Designing a minibinder for the N-acetyltransferase GCN5

The target is a GCN5 N-acetyltransferase from Burkholderiaceae, possibly a single domain of the full protein. The binder is a 66-residue minibinder with three helices.

Target sequence: MFVRALTPADAASFQSLRLSALKLSPSSFASTYDDEKNRSLDDVAARLIHTEEQAVFGAFDEERLVGLTGVRRNAFRAHGHQAHLWGVYVTPGCRGAGVSRKLLAEAIQFAREIPGVTQVHLTVAADNAVAIQLYRSLGFDTLACEPDSIFSDGTRDDDVLMCLHLASDSD

Starting binder sequence: MRSFSSILRRFLREAPKASPPTILRRLERLMRKFQDQMSQAEFELMAAIYDYVADYLKRRERKKKQ

Computed backbone of the complex, before any changes:
Amino acid sequence: MFVRALTPADAASFQSLRLSALKLSPSSFASTYDDEKNRSLDDVAARLIHTEEQAVFGAFDEERLVGLTGVRRNAFRAHGHQAHLWGVYVTPGCRGAGVSRKLLAEAIQFAREIPGVTQVHLTVAADNAVAIQLYRSLGFDTLACEPDSIFSDGTRDDDVLMCLHLASDSD
Amino acid sequence: MRSFSSILRRFLREAPKASPPTILRRLERLMRKFQDQMSQAEFELMAAIYDYVADYLKRRERKKKQ
């Protein structure tokens, strides 16, 4: 098993794994299988363009894509010191091999190499204790406050925002 | 069942009624939570809206100080 950055050539493999994840673990994602099943491969390929400020990493068991995560610098100029992790998933047959930890380590290292990025952010369901403990073991801390209720409209948003401060030269 | 498109429609409907700082906070959360569902065009549009509102707020604050 190894981890590498994906490219637009990986669009079909990425989409196949993503749709499988949405079908098998629908409560783990804000998106749905129905929302994504008809996306064109051109749209998917655009998400996989590897630049100095974004990447999608894949974990491979030989030729088979078995895990993924994305990382992208915050596009808002005022928050250019932040990068975001998204879409962490590993197929059930490959869990327990530390694949998630390897994927996260690659994505965090990518963020560390973006000039001016000092923080990595992610969002995780509040009831996902396993993922939260994994992120804490990597140095993420919970940020305190939820935004206003537009996203929870009478039903509370149960997501947690977590932040990792990246190591820098001594100040 | 919440979807990115329904939440985006609600954000756009409510934005004219919200203060600039509230709009910025909502865009930050929208980006954090749903960026993996955005096309590249949607991602760039959200960033452009944010930067415009942030610039507007900075210009308003400068006028108050003058």

The site on the target includes a loop running from Asn74 to His79, a strand surface bearing Arg72, His84 and Trp86, and a stretch from Glu146 to Phe151 that mixes acidic and hydrophobic side chains. Arg18, Ala30, Ser31 and Arg47 also belong to it.

The structures here are computed and every binding outcome is inferred from them, with nothing measured. Each candidate carries substitutions in the binder and is compared with the parent sequence, the best design up to that point.

What does L30I/M31Q/K33R do to the starting design? In binder helix 2, Leu30 rests on target Phe151, Met31 rests on Phe76, and Lys33 forms salt bridges with Asp157 and Asp159.

Prediction: The set is expected to enhance affinity and becomes the parent sequence. Ile30 keeps the Phe151 contact, and Arg33 pairs with target Asp148 and Asp159. Gln31 stays against Phe76 while hydrogen bonding to Asn74 and the Ala75 backbone. Its amide plausibly suits this partly polar loop better than methionine does, though no substitution can be credited alone.

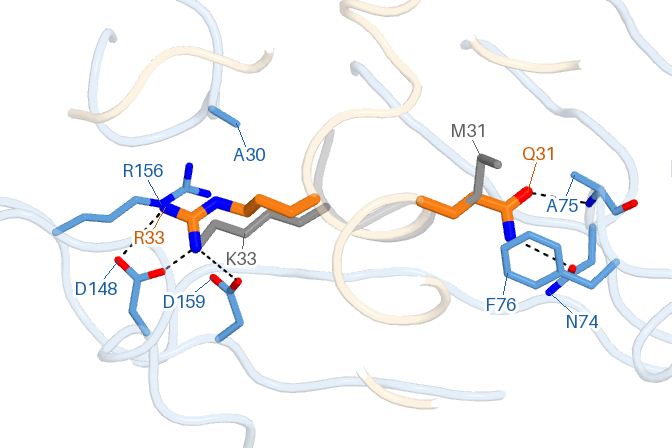
K33R and M31Q near target Asn74, Ala75, Phe76, Asp148 and Asp159, with old side chains gray, new ones orange and target residues blue. Throughout, dashed lines are the polar contacts of just the one model drawn; the text goes by what most predictions agree on, which may be fewer bonds.

How does R2N/L27P/A47P/Y50F fare? Binder Arg2 has no stable contact, and Leu27 grazes target Phe76. In helix 3, Ala47 sits against target Ala75, while Tyr50 lies on Phe76 and hydrogen bonds to His79.

Prediction: This candidate is predicted to be severely damaging and is dropped. No reliable bound structure emerges. The prolines are the likeliest cause, since each removes a backbone hydrogen bond from a helix facing the target.

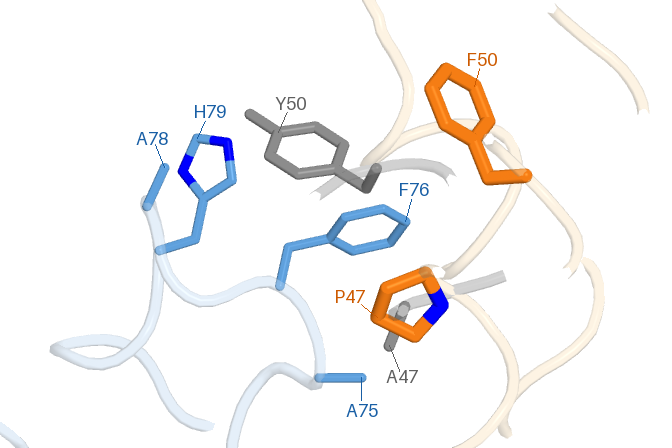
A47P and Y50F beside target Ala75, Phe76 and His79.

What follows from R32W? Arg32, in binder helix 2, lies against target His84 and Leu161 and forms a salt bridge with Glu146.

Prediction: Tryptophan is predicted to be tolerated, without gain, so the parent sequence stays. It keeps the packing and hydrogen bonds to His84, but both this position and binder Arg29 lose their salt bridges to Glu146. The gains and losses may cancel.

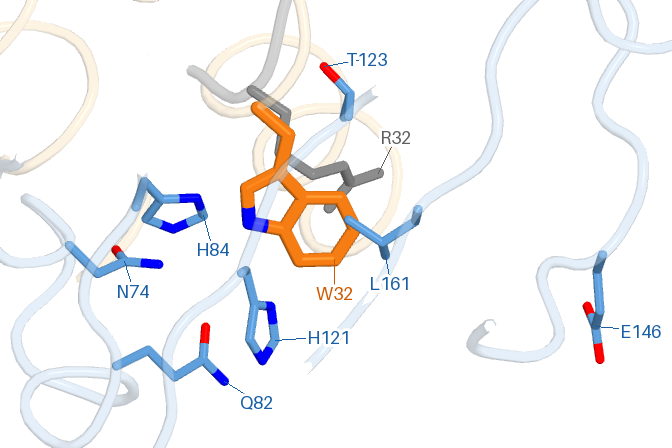
R32W among target His84, Glu146 and Leu161.

What is the effect of R29S/I30N/Q31T? Binder Arg29 pairs with target Glu146, hydrogen bonds to the Pro147 backbone and lies along Ile150 and Phe151. Ile30 also touches Phe151, and Gln31 engages Asn74, Ala75 and Phe76.

Prediction: The substitutions are predicted to weaken binding greatly and are rejected. The complex cannot be modelled with confidence. Short polar side chains probably lack the reach and hydrophobic surface needed here, and they favor a helix less.

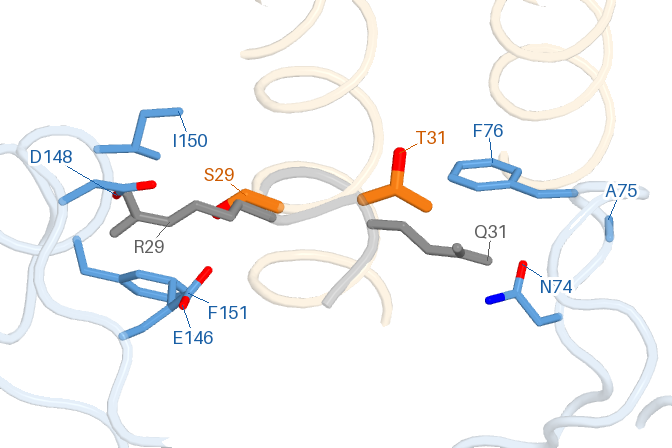
R29S and Q31T with target Asn74, Phe76, Glu146, Ile150 and Phe151.

Where does R2Y/A47V/Y50Q lead? Binder Arg2 has no regular partner, Ala47 meets target Ala75, and Tyr50 contacts Phe76 and His79.

Prediction: A steep reduction in affinity is expected, and the parent sequence is retained. With no trustworthy arrangement to inspect, the cause is uncertain. Glutamine removes the ring that covers target Phe76, and branched valine may crowd Ala75.

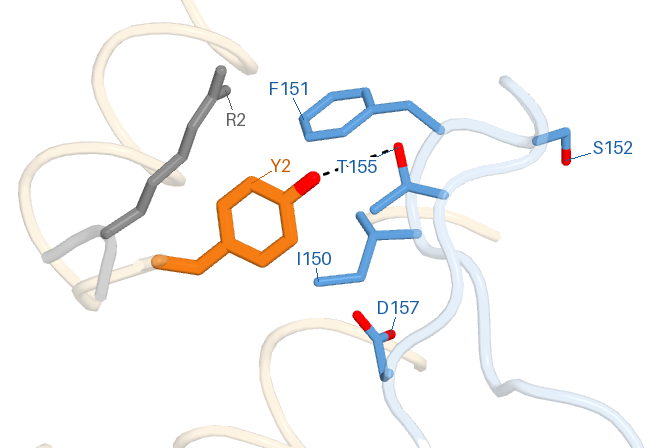
R2Y near target Ile150, Phe151, Ser152 and Asp157.

What about Y50F alone? The binder's Tyr50 lays its ring on target Phe76 and hydrogen bonds to His79.

Prediction: Binding is predicted to be essentially unchanged, and tyrosine stays. Phe50 packs against both residues without the hydrogen bond, suggesting that the hydroxyl is dispensable. This also makes Y50F an unlikely cause of the loss in the candidate with two prolines.

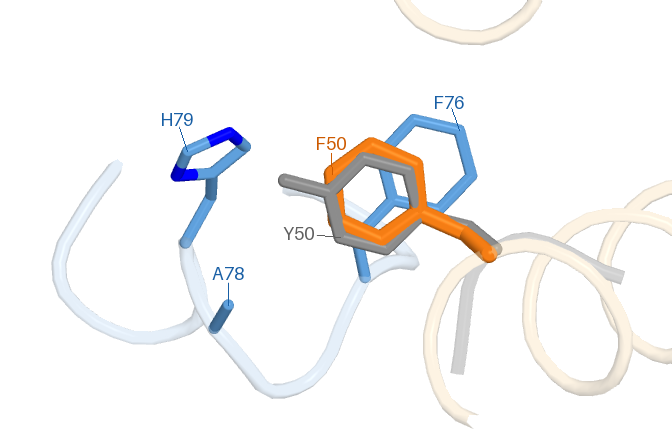
Y50F next to target Phe76, Ala78 and His79.

How does the interface respond to L27I? Leu27, in binder helix 2, only brushes target Phe76.

Prediction: The swap is predicted to diminish binding and is discarded. Ile27 does pack against Phe76, but binder Met46 loses that contact and Gln31 loses its hydrogen bond to the target's Ala75 backbone. Branching close to the helix backbone may disturb the neighbors' fit.

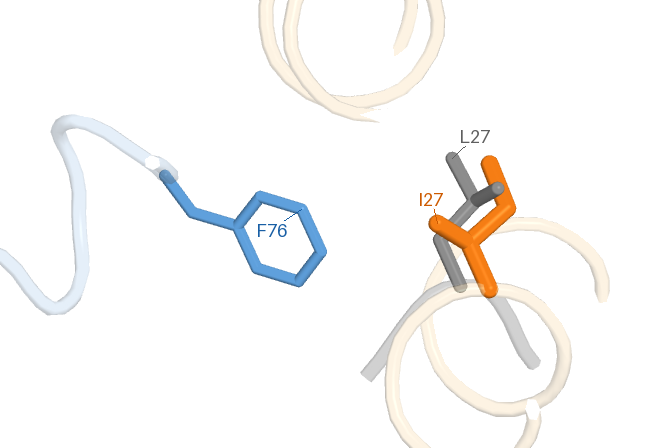
L27I beside target Phe76.

What happens with E28K/Q31N/Q37L/D51A? Binder Glu28 touches target Phe76 and hydrogen bonds to His79, and Gln31 bonds to Asn74 and Ala75. Gln37 rests on target Ser31, while Asp51 lies against Arg77 and bonds to its backbone.

Prediction: This combination is predicted to be highly damaging and is set aside. It yields no dependable binding geometry. Reversing a charge, shortening an amide side chain and removing a carboxylate probably strip the target's Asn74 to His79 loop of its polar partners, though the individual costs are unknown.

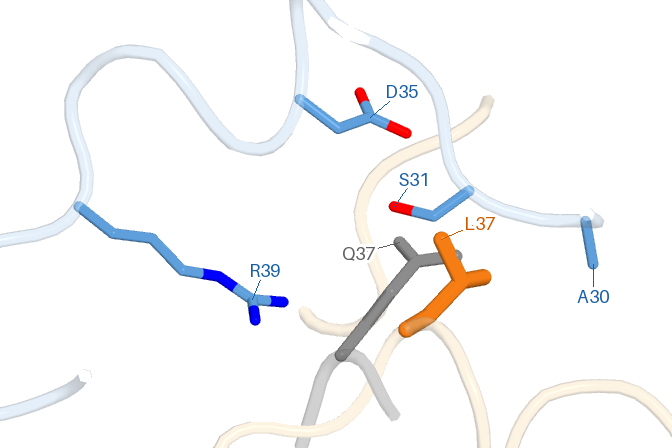
Q37L near target Ala30, Ser31, Asp35 and Arg39.

What does Q35F change? Gln35, in the loop between binder helices 2 and 3, sits against target His84 and Trp86.

Prediction: Phenylalanine is predicted to boost binding, and this candidate becomes the parent sequence. Phe35 keeps those contacts and also reaches target Arg72. A flat, hydrophobic ring probably suits this surface of aromatic rings and arginine better than a flexible amide does.

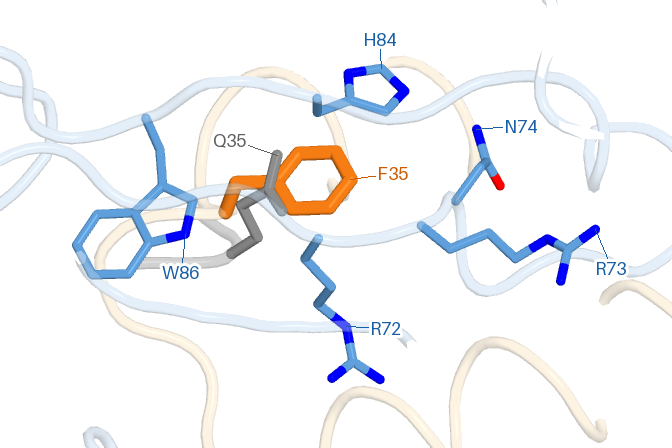
Q35F against target Arg72, His84 and Trp86.

How does R29V/Q37S/Y50V compare? Binder Arg29 engages target Glu146, Pro147 and Phe151. Gln37 touches Ser31 and bonds through its backbone to Arg39, and Tyr50 contacts Phe76 and His79.

Prediction: Affinity is expected to fall sharply, so none of these is kept. Ser37 preserves the glutamine's contacts and adds a hydrogen bond to the target's Ser31 backbone. Val29, however, retains only Phe151 and Val50 only Phe76, and binder Arg33 loses its salt bridge to Asp148. The valines, too short to replace arginine and tyrosine, are the likelier cause.

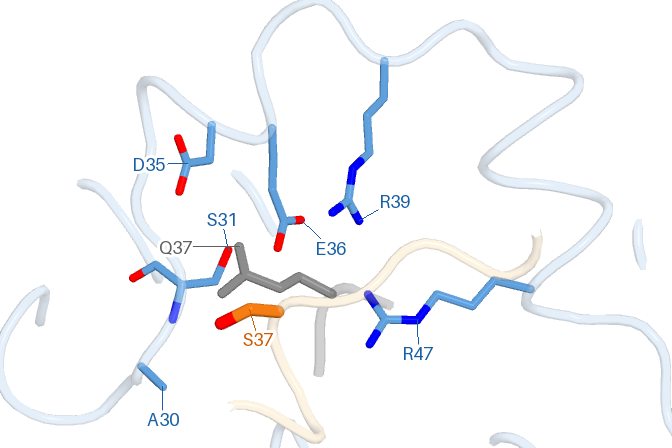
Q37S with target Ala30, Ser31, Arg39 and Arg47.

What comes of R26F/M46L/Y52G/A54E? Binder Met46 lies on target Phe76, while Arg26, Tyr52 and Ala54 make no lasting contact.

Prediction: The group is predicted to be advantageous and is adopted as the parent sequence. Phe26 now packs against target Ile150 and Phe151, and Leu46 maintains the Phe76 contact. Glu54 just grazes target Ala78, and Gly52 stays clear. Covering the hydrophobic pair with a ring is the most plausible benefit, but it is not tested separately.

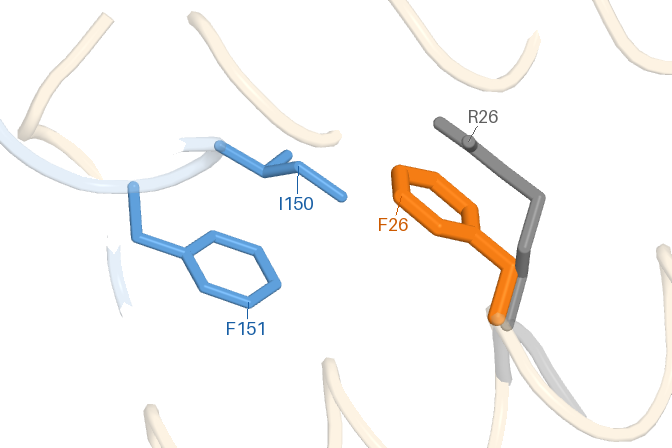
R26F beside target Ile150 and Phe151.

What is the result of M1G/I7A/Q40D? Binder Met1 has no consistent partner, Ile7 touches target Phe151, and Gln40 hydrogen bonds to Arg72.

Prediction: These substitutions are predicted to strengthen binding and are carried forward. Asp40 turns the hydrogen bond to Arg72 into a salt bridge. Ala7 still touches Phe151, and Gly1 skims it. Charge pairing is an attractive explanation, although the smaller residues may also help the binder settle.

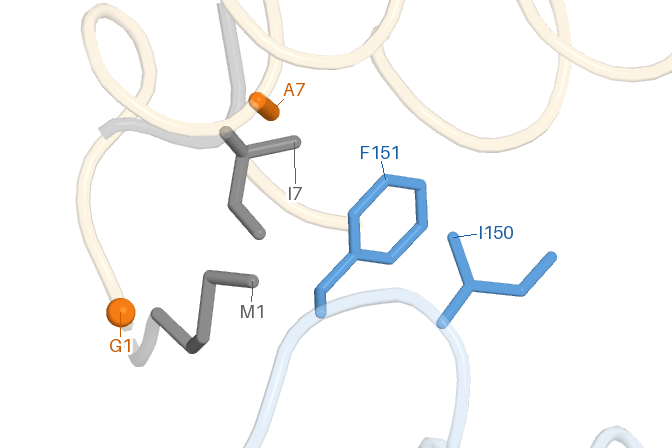
I7A and M1G near target Ile150 and Phe151.

What does R2P/L45R/A48R bring? Binder Arg2 now hydrogen bonds to the backbone of target Ala30, while Leu45 and Ala48 have no steady contacts.

Prediction: The candidate is predicted to be neutral and is not adopted. Pro2 trades the hydrogen bond for packing on target Phe151, perhaps an even exchange. Neither new arginine finds a partner on the target.

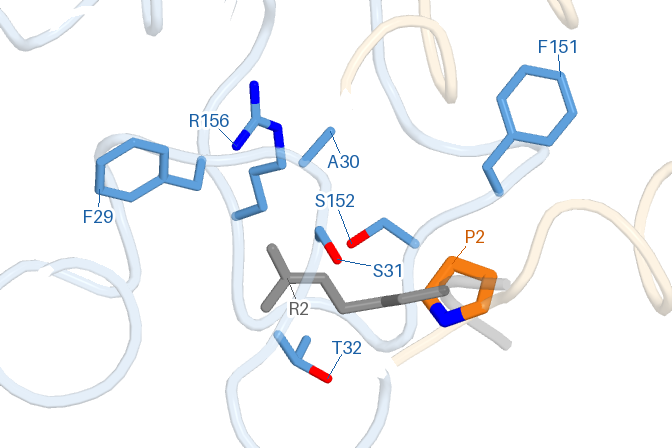
R2P near target Ala30, Ser31 and Phe151.

How does K17R/E44A/K64R perform? None of these binder residues is in regular contact with the target.

Prediction: Affinity is expected to hold level, leaving the parent sequence in place. The replacements also stay off the interface, which probably explains the result.

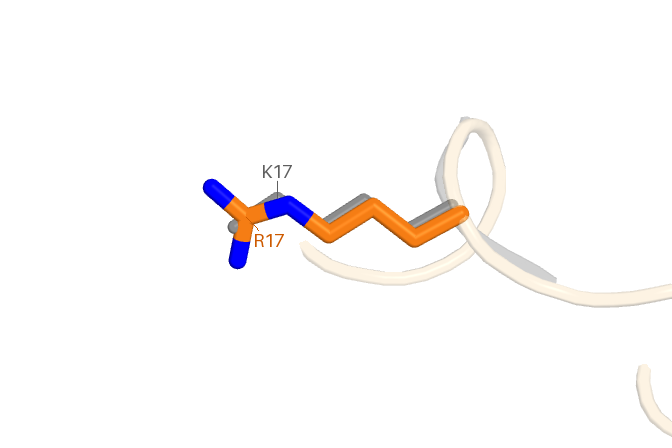
K17R, with no target residue near enough to be drawn.

What does R2P do by itself? Arg2, in the binder's opening loop, bonds to the target's Ala30 backbone.

Prediction: Proline is predicted to be tolerated but no better, and arginine remains. Pro2 again meets target Phe151. Outside a helix, its rigid ring probably costs little.

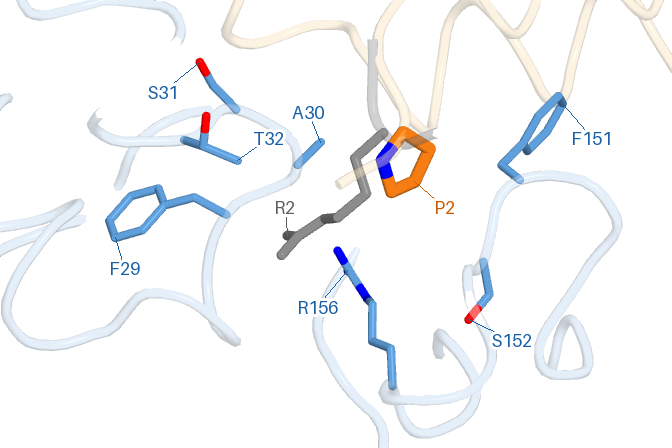
R2P with target Phe29, Ala30 and Phe151.

What is the outcome of F26W/F35Y/D36S/L46F? Binder Phe26 covers target Ile150 and Phe151, Phe35 meets Arg72, His84 and Trp86, and Leu46 touches Phe76. Asp36 forms a salt bridge with Arg18, rests on Trp86 and bonds through its backbone to Arg18 and Arg47.

Prediction: No clear change in binding is predicted, so the parent sequence stands. Tyr35 and Phe46 keep their predecessors' partners, Trp26 keeps only Phe151, and Ser36 replaces the Arg18 salt bridge with a hydrogen bond. These positions seem to accept alternatives, though opposing effects could be hidden.

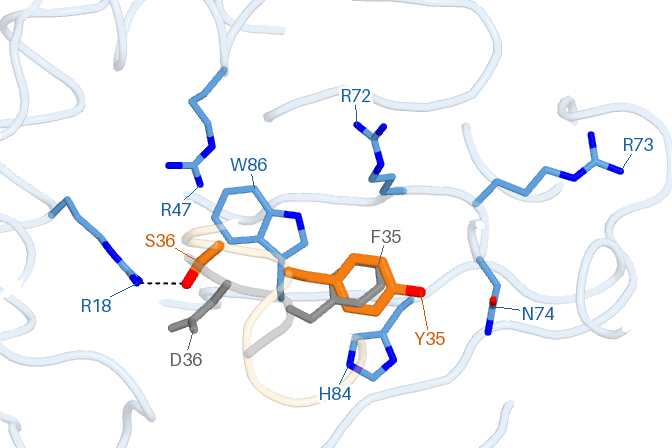
D36S and F35Y among target Arg18, Arg47, Arg72, His84 and Trp86.

How does R2P/R9A/T22E turn out? Binder Arg2 bonds to the target's Ala30 backbone, and Arg9 and Thr22 lack stable contacts.

Prediction: The set is predicted to be tolerated without benefit and is not kept. Pro2 packs on target Phe151, while Ala9 and Glu22 engage nothing, consistent with the result for proline alone.

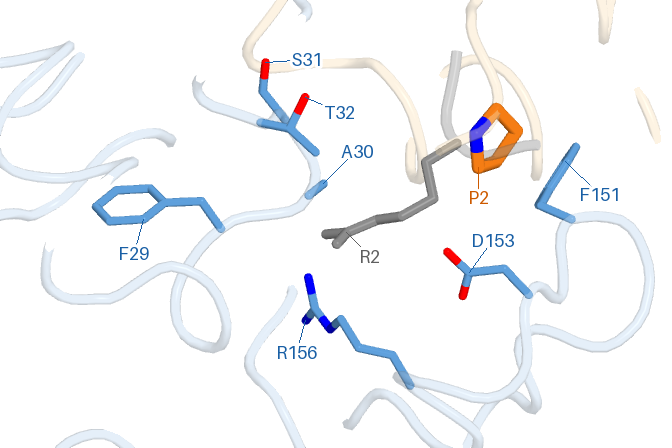
R2P beside target Ala30, Thr32 and Phe151.

The best design overall is the candidate that introduces M1G/I7A/Q40D, which also inherits L30I/M31Q/K33R, Q35F and R26F/M46L/Y52G/A54E. It is predicted to bind far more strongly than the start, with a confidently modelled interface.

Final binder sequence: GRSFSSALRRFLREAPKASPPTILRFLERIQRRFFDQMSDAEFELLAAIYDGVEDYLKRRERKKKQ

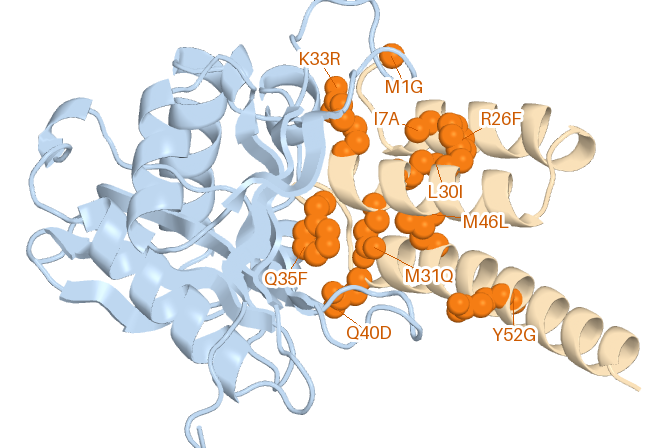
The whole final complex, with the target pale blue, the binder pale orange and side chains that differ from the start shown as orange spheres.

For this target, the predictions favor hydrophobic cover over three patches. An aromatic ring at binder position 35 suits target Arg72, His84 and Trp86, and is the only gain traced to a single substitution. Binder Phe26 and Ile30 cover the Ile150 and Phe151 patch. Leu46 and either tyrosine or phenylalanine at position 50 cover target Phe76.

Around these patches, the favored design supplies polar partners. Binder Arg29 and Arg33 reach target Glu146 and Asp148, while Asp36, Asp40 and Asp51 meet target Arg18, Arg72 and Arg77. Binder Gln31 and Glu28 hydrogen bond to the loop carrying Phe76. Binder positions 2 and 32 allow some variation, and the changes tried away from the interface appear to offer little on their own.

The predictions argue against isoleucine at binder position 27. Less certainly, because these substitutions come in groups, they also disfavor prolines in the contacting helices, shorter side chains at positions 29 and 31, loss of the ring at 50, and removal of the acids at 28 and 51.